The target is a PhnB-like domain-containing protein from Bacilli.

Target sequence: MVLNVYLTFRTQSRDAITFYEEVFGGTCTDLMTYGEVHPENEPIDDEVKDLVMNASLLIDGVKVMFSDIPKSMPLTFGDNITLVIDTADEMQLTKQFNQLSEGGTVIMPLTKTFWSEKYGQVTDRFGIGWQFNLS

Starting minibinder sequence: SEALRRFLASKEDPLAAAAAIVAALASAASSASSVSELEDVKEGAVSRLFALIYAFDDDDRSEEEKREQLRLHQAAAFLFGDVNERLRRRRRQ

Co-folded model of the target and the binder:
């Protein structure tokens, strides 16, 4: 039994995958677009064909899945769910926090709390919320 | 496929029809063990995703209907990913 993460974007899954590869490492090898799986004899809108139908990336051993949803379907970004990086590696934690902060919004800078020598919160440039905790 | 898109567009309740088909695909995925069975489910999941993208061509849906359409799309996308991964594993053997 495993718990996985599924991230949904309007159009930015490919850019998010590239960014997370840079920050966390790993390589996405299973990316499929809507155009690649579309039957040759049926029409497809140009705005849909390059969108990510399905992809995944391993981030610290956790499977993170991605898809874009074409127009008209609702998509709302909130702050009630976040992804937590919990590590003992202070240098890696600081580097990854700083990288994720580029183009994003730092909610709480890395600082000492009563439970951790370094804890921070950031919403990245794609609207995904993250917490970083030195354990 | 085009046939599934036309079928859903012609139903009196396209979301209920789509839900039944996604449920049937999920059941088929749960019992699939052969490459042929997995390929059938994969093709069905792709067809469902495209049908859901084009099922509504105007904007008179309620917020509840929009959220249900999204859930069905996510279910079909998840089925595709799961089945595709299982196919890749078997073909590497």
């Amino acid at each position: 039994m495993v718990l996985n993460v599924y991230l949904t974007f309007r159009t930015q899954s490919r850019d998010a995958i590239t960014f997370y590869e840079e920050v966390f490492g790993g390589t996405c090898t299973d990316l499929m677009t809507y155009g690649e799986v579309h039957p040759e004899n049926e029409p497809i809108d140009d705005e849909v064909k390059d969108l990510v139908m399905n992809a995944s990336l391993l981030i610290d051993g956790v499977k993170v899945m991605f898809s874009d949803i074409p127009k008209s379907m609702p998509l709302t970004f909130g702050d009630n769910i976040t992804l937590v990086i919990d590590t003992a590696d202070e240098m890696q934690l600081t580097k990854q926090f700083n990288q994720l902060s580029e183009g994003g919004t730092v909610i709480m800078p890395l600082t000492k709390t009563f439970w951790s020598e370094k804890y921070g919160q950031v919403t990245d440039r794609f609207g995904i919320g993250w917490q970083f905790n030195l354990s | 496929s085009e046939a599934l898109r036309r079928f859903l567009a012609s139903k009196e309740d396209p979301l209920a029809a789509a839900a039944a088909i996604v449920a049937a695909l999920a059941s088929a995925a749960s019992s699939a063990s052969s490459v042929s069975e997995l390929e059938d489910v994969k093709e069905g999941a792709v067809s469902r995703l495209f049908a859901l993208i084009y099922a509504f061509d105007d904007d008179d849906r309620s917020e509840e209907e929009k959220r249900e359409q999204l859930r069905l799309h996510q279910a079909a996308a998840f089925l595709f990913g799961d089945v595709n991964e299982r196919l890749r594993r078997r073909r590497r053997q």

All structures and binding outcomes described here are computed predictions, not measurements.

## Variant 1: Glu85Arg

The starting design is the first template, meaning the best design so far, on which each variant is built and against which it is judged. Glu85Arg reverses the charge of a binder helix 4 residue that forms a salt bridge with target Lys63. The predicted verdict is that the substitution is inconsequential, and it is not retained.

Arg85 forms a salt bridge with target Asp30 and a hydrogen bond to Asn54, but lies near the positive charge of Lys63. The new attractions probably offset the replacement of a favorable charge pair with a repulsive one.

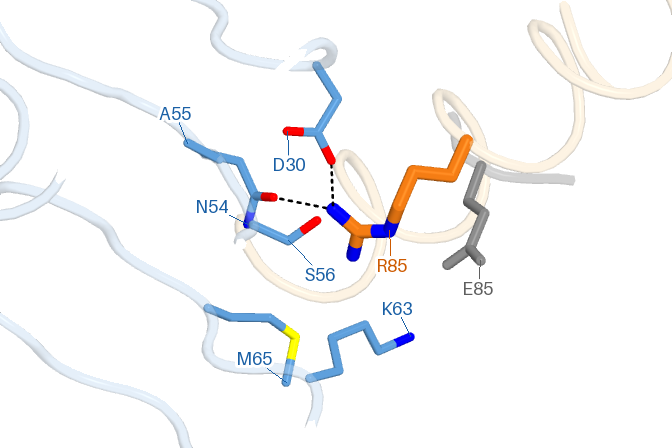
Glu85Arg, with the old side chain in gray, the new one in orange, and target residues including Asp30, Asn54 and Lys63 in blue. These views use one predicted model apiece and draw its polar contacts as dashes; the text counts only contacts that most of the models share.

## Variant 2: Leu49Ile, Gln74His, Ala77Trp

Binder Leu49, in helix 3, rests on target Met53. In helix 4, Gln74 grazes target Thr8, and the Ala77 backbone hydrogen-bonds to target Asn54. The computed outcome of Leu49Ile, Gln74His and Ala77Trp together is a loss of target engagement, so the template stands.

The variant cannot be placed reliably on the target. A bulky tryptophan may crowd the space around position 77, but no single substitution can be blamed.

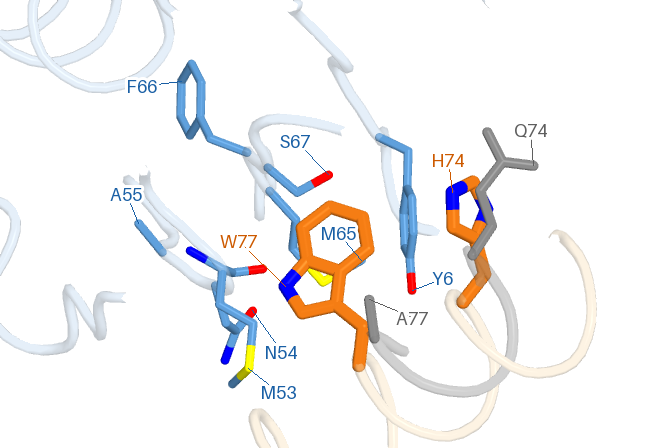
Ala77Trp and Gln74His, with target residues including Tyr6, Met53, Asn54 and Met65.

## Variant 3: His73Asp, Ala77Ser, Asn84Gln

His73Asp, Ala77Ser and Asn84Gln all fall in binder helix 4. His73 hydrogen-bonds to target Tyr34 and lies against Ile69 and Met73. Binder Ala77 bonds through its backbone to target Asn54, and binder Asn84 brushes target Met32. With these substitutions, recognition of the target is predicted to continue essentially unaltered, and none is kept.

No dependable binding geometry emerges, so the tie is unexplained and is weak evidence that His73 is dispensable.

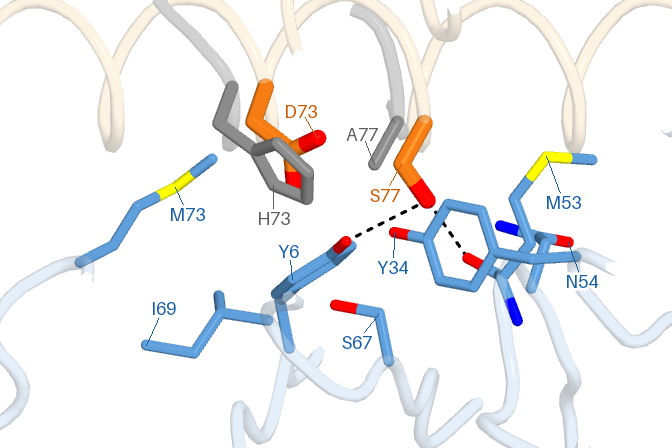
His73Asp and Ala77Ser, with target residues including Tyr34, Asn54, Ile69 and Met73.

## Variant 4: Ala77Gln

Ala77Gln lengthens a binder helix 4 residue whose only steady contact is its backbone hydrogen bond to target Asn54. In the model, the substitution seems to help binding, and this variant becomes the template.

Gln77 keeps that bond and adds others to target Tyr34 and Ser67 and to the backbones of Met53 and Asp68. Nearby, binder Leu70 gains contact with target Met73, while binder His73 loses target Ile69. The gain probably arises because the glutamine amide, both a donor and an acceptor, reaches polar groups that a methyl group cannot satisfy.

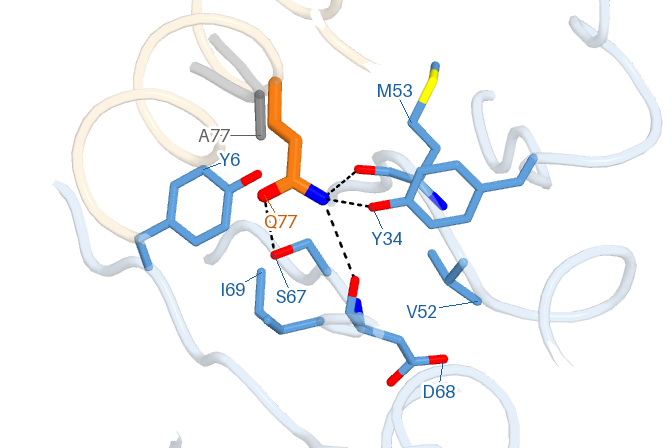
Ala77Gln, with target residues including Tyr34, Met53, Ser67 and Asp68.

## Variant 5: Ile53Leu

Ile53Leu moves the branch point of a binder helix 3 side chain that sits against target Tyr34 and Pro70. Against the template, the variant ties on predicted affinity and is not adopted.

Leu53 touches the same residues, and binder Arg61 hydrogen-bonds to the backbone of target Ser72. This nonpolar patch apparently accepts either isomer.

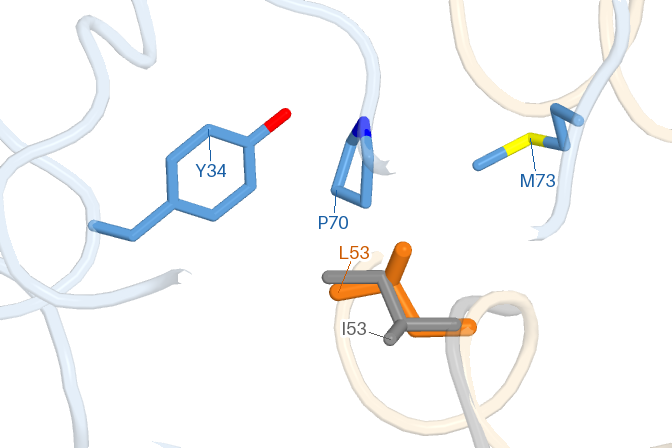
Ile53Leu, with target Tyr34, Pro70 and Met73.

## Variant 6: Leu49Asn

Leu49Asn places a polar amide in binder helix 3, where leucine contacts target Met53. The resulting binder is expected to bind less avidly than the template, so Leu49 stays.

Asn49 still touches Met53. Binder Tyr54 loses its hydrogen bond to the target Asp45 backbone, while binder Arg61 gains one to the target Ser72 backbone. A likely cause of the decline is that an amide is costly to strip of water and a poorer partner than leucine for methionine.

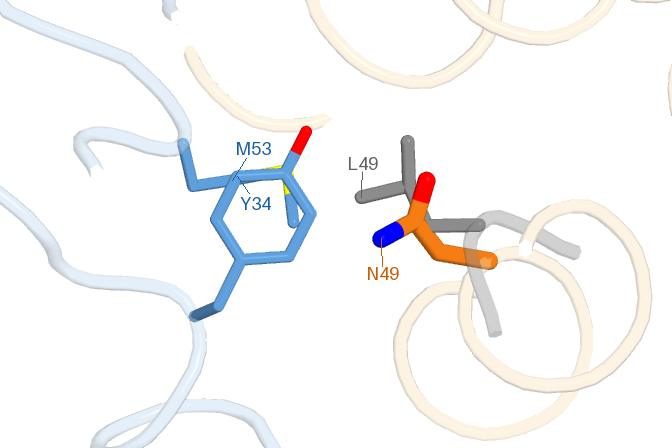
Leu49Asn, with target Tyr34 and Met53.

## Variant 7: Asp40Ser

Asp40Ser removes a negative charge from a binder helix 3 position that has no persistent target contact. The computed verdict is neutral, and the template is unchanged.

Ser40 does not engage the target either, which plausibly explains why the charge matters little.

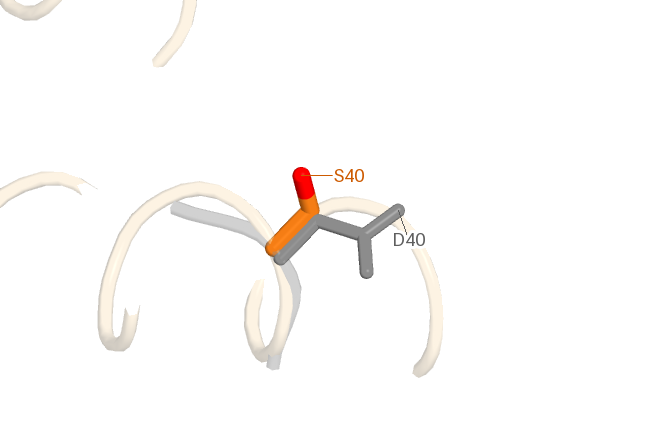
Asp40Ser, with no target residue near enough to be drawn.

## Variant 8: Gln69Ala

Gln69Ala truncates a binder helix 4 side chain that lies along target Met73. The predicted result for target engagement is a loss, and Gln69 is kept.

Ala69 scarcely reaches Met73. Binder Tyr54 trades its bond to the backbone of target Asp45 for one to that of Pro43, and binder Arg67 gains contact with target Pro74. The methylene groups of glutamine probably cover the methionine in a way that alanine cannot.

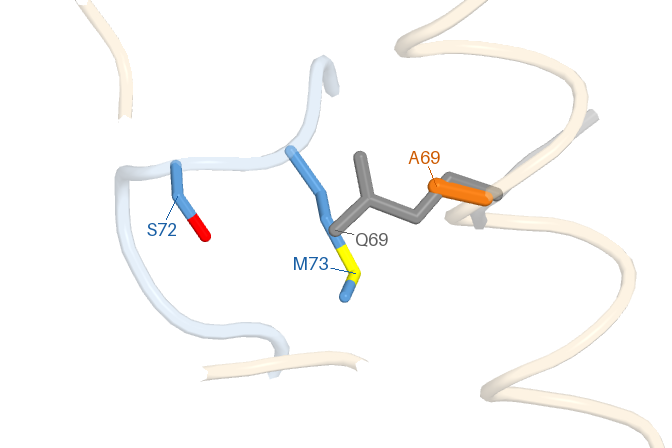
Gln69Ala, with target Ser72 and Met73.

## Variant 9: Tyr54Val

Binder Tyr54, in helix 3, leans on target Asp45 and hydrogen-bonds to its side chain and backbone. Should Tyr54Val be made, recognition is expected to remain about the same. The template keeps tyrosine.

Val54 makes no lasting target contact. The tyrosine bonds may be worth little on balance because water can satisfy the aspartate in this target loop about as well.

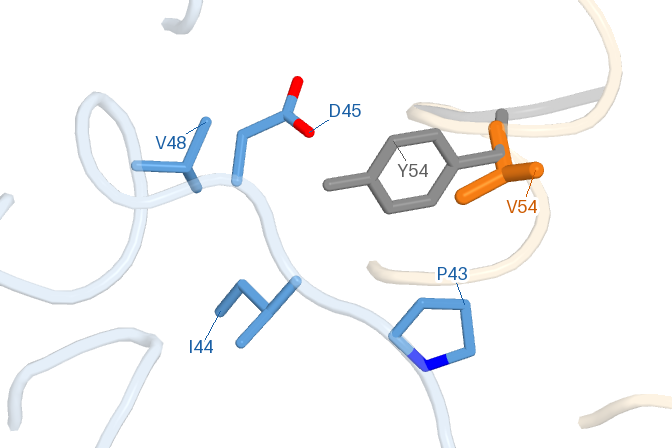
Tyr54Val, with target Pro43, Ile44, Asp45 and Val48.

## Variant 10: Gln69Arg

Gln69Arg puts a longer, charged side chain at the binder helix 4 position that contacts target Met73. The substitution appears binding-neutral in the model and is not carried forward.

Arg69 preserves the Met53-independent contact with target Met73 and adds a hydrogen bond to target Ser72, without evident benefit. Together with the alanine result, this suggests that the position mainly needs enough length to cover the methionine.

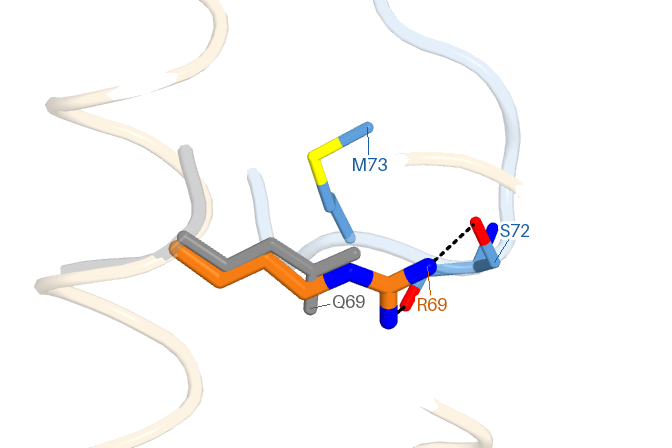
Gln69Arg, with target Ser72 and Met73.

## Variant 11: Glu2Leu, Val35Ile, Leu49Asn

In binder helix 1, the Glu2 backbone hydrogen-bonds to target Glu42. In helix 3, Val35 has no regular target partner, and Leu49 meets target Met53. Against the template, the variant with Glu2Leu, Val35Ile and Leu49Asn loses on predicted affinity and is set aside.

Leu2 only skims Glu42, Ile35 remains unengaged, and Asn49 stays against Met53. Binder Arg61 also bonds to the target Ser72 backbone. Leu49Asn is the likeliest cause because it is unfavorable alone, although the others may contribute.

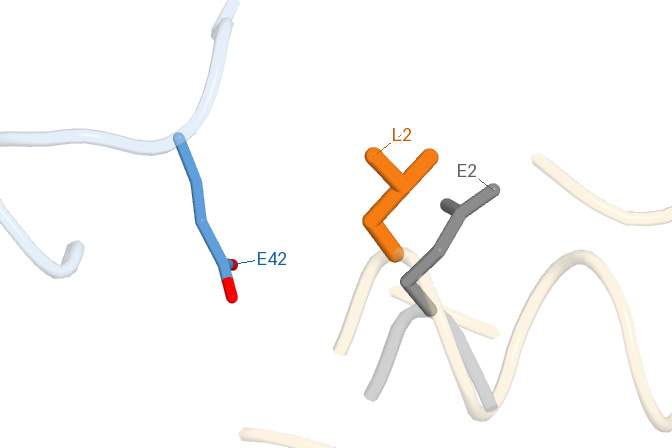
Glu2Leu, with target Glu42.

## Variant 12: Glu2Leu, Arg48Ile, Asn84Ser

Here Glu2Leu accompanies Arg48Ile in binder helix 3 and Asn84Ser in helix 4. Glu2 bonds through its backbone to target Glu42, Arg48 lacks a stable target contact, and Asn84 lightly touches target Met32. This binder is predicted to bind more avidly than the template, and all three substitutions are carried forward.

Leu2 retains the backbone bond and also rests against Glu42, whereas neither Ile48 nor Ser84 consistently touches the target. These small differences do not readily explain the gain or show which substitution supplies it.

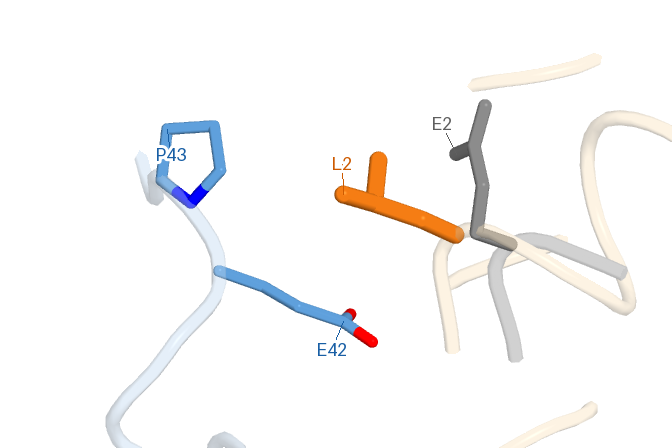
Glu2Leu, with target Glu42 and Pro43.

## Variant 13: Leu2Glu

Leu2Glu restores the original helix 1 residue, replacing a binder leucine that lies against target Glu42 and bonds to it through the backbone. The reversion is computed to be inconsequential, so Leu2 remains.

Glu2 loses the packing but keeps the hydrogen bond, which needs no particular side chain. The preceding gain therefore probably owes more to Arg48Ile, Asn84Ser or both.

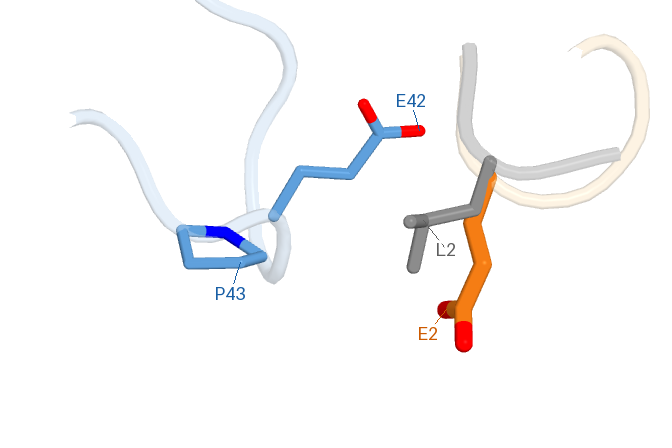
Leu2Glu, with target Glu42 and Pro43.

## Variant 14: Lys42Trp

Lys42Trp introduces a large aromatic ring into binder helix 3, where lysine makes no sustained target contact. The modelled outcome for engagement is an improvement, and Trp42 joins the template.

Trp42 settles against target Val37, while binder Gln77 loses its bond to the target Met53 backbone. The indole probably extends the nonpolar cover that binder Val46, Phe50 and Phe80 already give this valine.

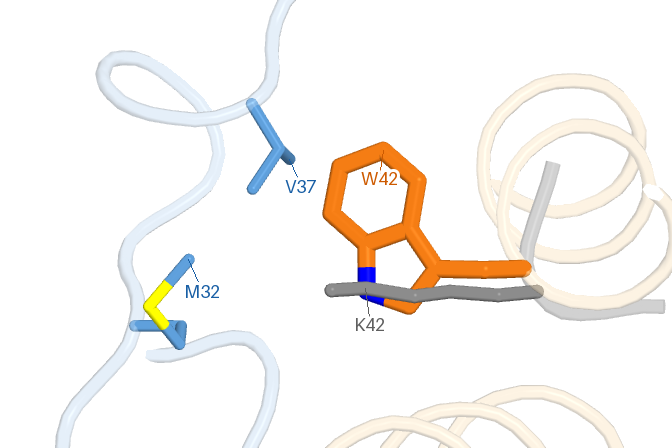
Lys42Trp, with target Met32 and Val37.

## Variant 15: Leu49Asn

Leu49Asn again replaces the helix 3 leucine that contacts target Met53, now in a binder carrying Trp42. With this substitution, recognition is predicted to deteriorate, and Leu49 is retained.

Asn49 keeps the Met53 contact and gains a hydrogen bond to target Tyr34. Even with that partner, the amide apparently cannot make up for the hydrophobic packing of leucine.

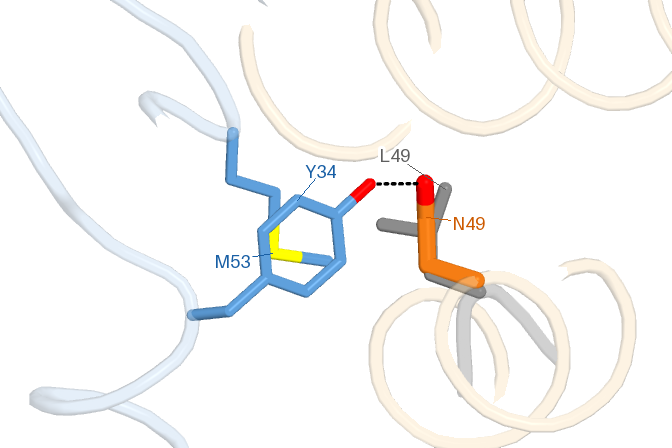
Leu49Asn, with target Tyr34 and Met53.

## Variant 16: Arg67Gln

Arg67Gln shortens and neutralizes a binder helix 4 residue that touches target Pro74. The change seems to leave predicted binding where it is, and the template stands.

Gln67 maintains the contact, suggesting that it depends on the aliphatic stem the two side chains share and little on charge.

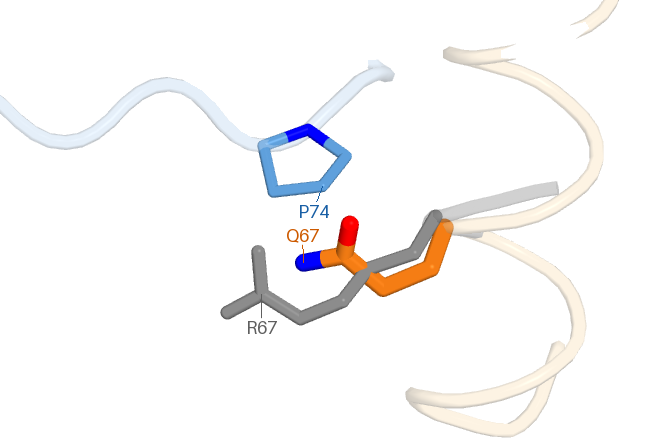
Arg67Gln, with target Pro74.

## Variant 17: Ala45Leu

Ala45Leu enlarges a binder helix 3 residue that has no consistent target contact. The variant ties with the template on computed affinity and is not kept.

Leu45 also finds no steady partner, although binder Ile53 gains contact with target Val48. Extra hydrophobic bulk presumably offers little where it does not itself meet the target.

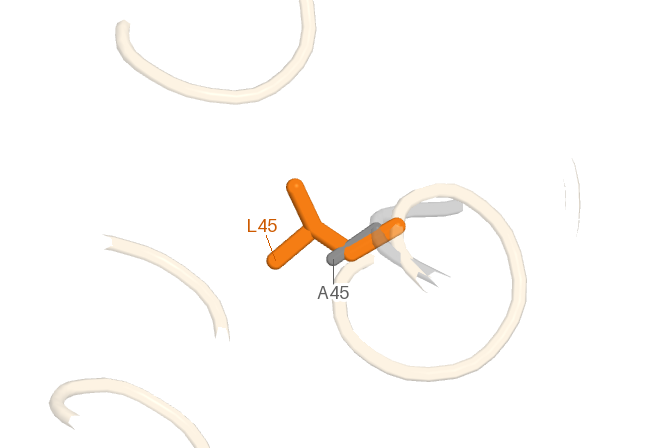
Ala45Leu, with no target residue close enough to be shown.

## Variant 18: Leu2Glu, His73Arg, Gln77Ala

This variant combines Leu2Glu in binder helix 1 with His73Arg and Gln77Ala in helix 4. Leu2 touches and backbone-bonds to target Glu42. Binder His73 hydrogen-bonds to target Tyr34 and lies against Pro70 and Met73. Binder Gln77 bonds to target Tyr34, Ser67 and the Asp68 backbone, and through its own backbone to Asn54. The variant is expected to bind far less avidly than the template and is discarded.

Glu2 and Ala77 keep only their backbone bonds. Arg73 bonds to target Tyr34, Ser67 and the Asp68 backbone and contacts Ile69 and Met73, while binder Leu70 loses target Pro74. Arginine thus takes over the glutamine's partners, perhaps at the cost of burying a charge. The earlier single substitutions implicate Gln77Ala more than Leu2Glu, but the share due to His73Arg is unresolved.

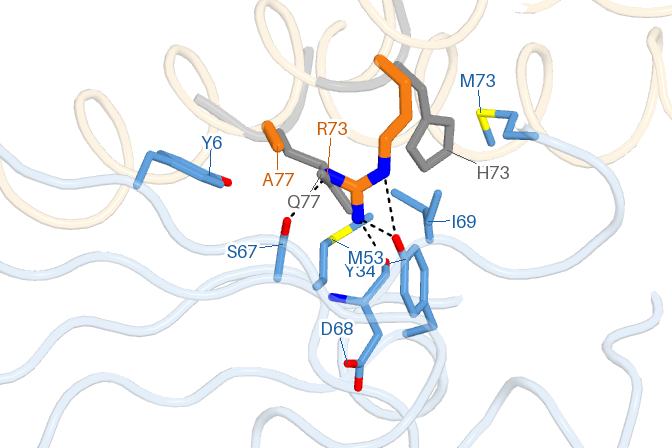
His73Arg and Gln77Ala, with target residues including Tyr34, Ser67, Asp68 and Met73.

## Final design

The best design overall is variant 14, which carries Glu2Leu, Lys42Trp, Arg48Ile, Ala77Gln and Asn84Ser. Its predicted binding is far better than that of the starting design, and its interface is modelled with confidence.

Final sequence: SLALRRFLASKEDPLAAAAAIVAALASAASSASSVSELEDVWEGAVSILFALIYAFDDDDRSEEEKREQLRLHQAAQFLFGDVSERLRRRRRQ

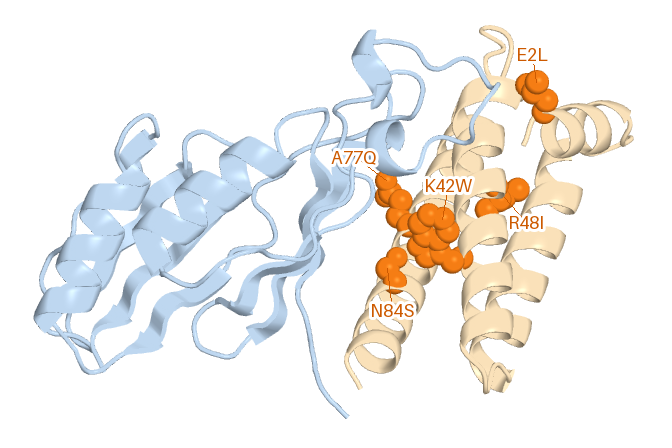
The final complex, with the target in pale blue, the binder in pale orange, and side chains that differ from the start as orange spheres.

## What the predictions favor

Binder helices 3 and 4 carry most of the interface. The predictions favor glutamine at position 77, where it reaches target Tyr34, Ser67 and the Asp68 backbone. They also favor a large nonpolar residue such as tryptophan at 42 against target Val37, leucine at 49 against target Met53, and a long side chain such as glutamine or arginine at 69 over target Met73. Position 53 accepts isoleucine or leucine. Binder Val46, Phe50, Leu70, His73, Phe78 and Phe80 supply further packing, although none is tested individually.

The changes to avoid are asparagine at binder position 49, alanine at 69 or 77, and the combination of Leu49Ile, Gln74His and Ala77Trp. Altering polar contacts at 54 or 85, or changing the noncontacting positions 40 and 45, makes little predicted difference. Overall, the models favor a neutral hydrogen-bonding side chain at 77, with close nonpolar coverage of target Val37, Met53 and Met73.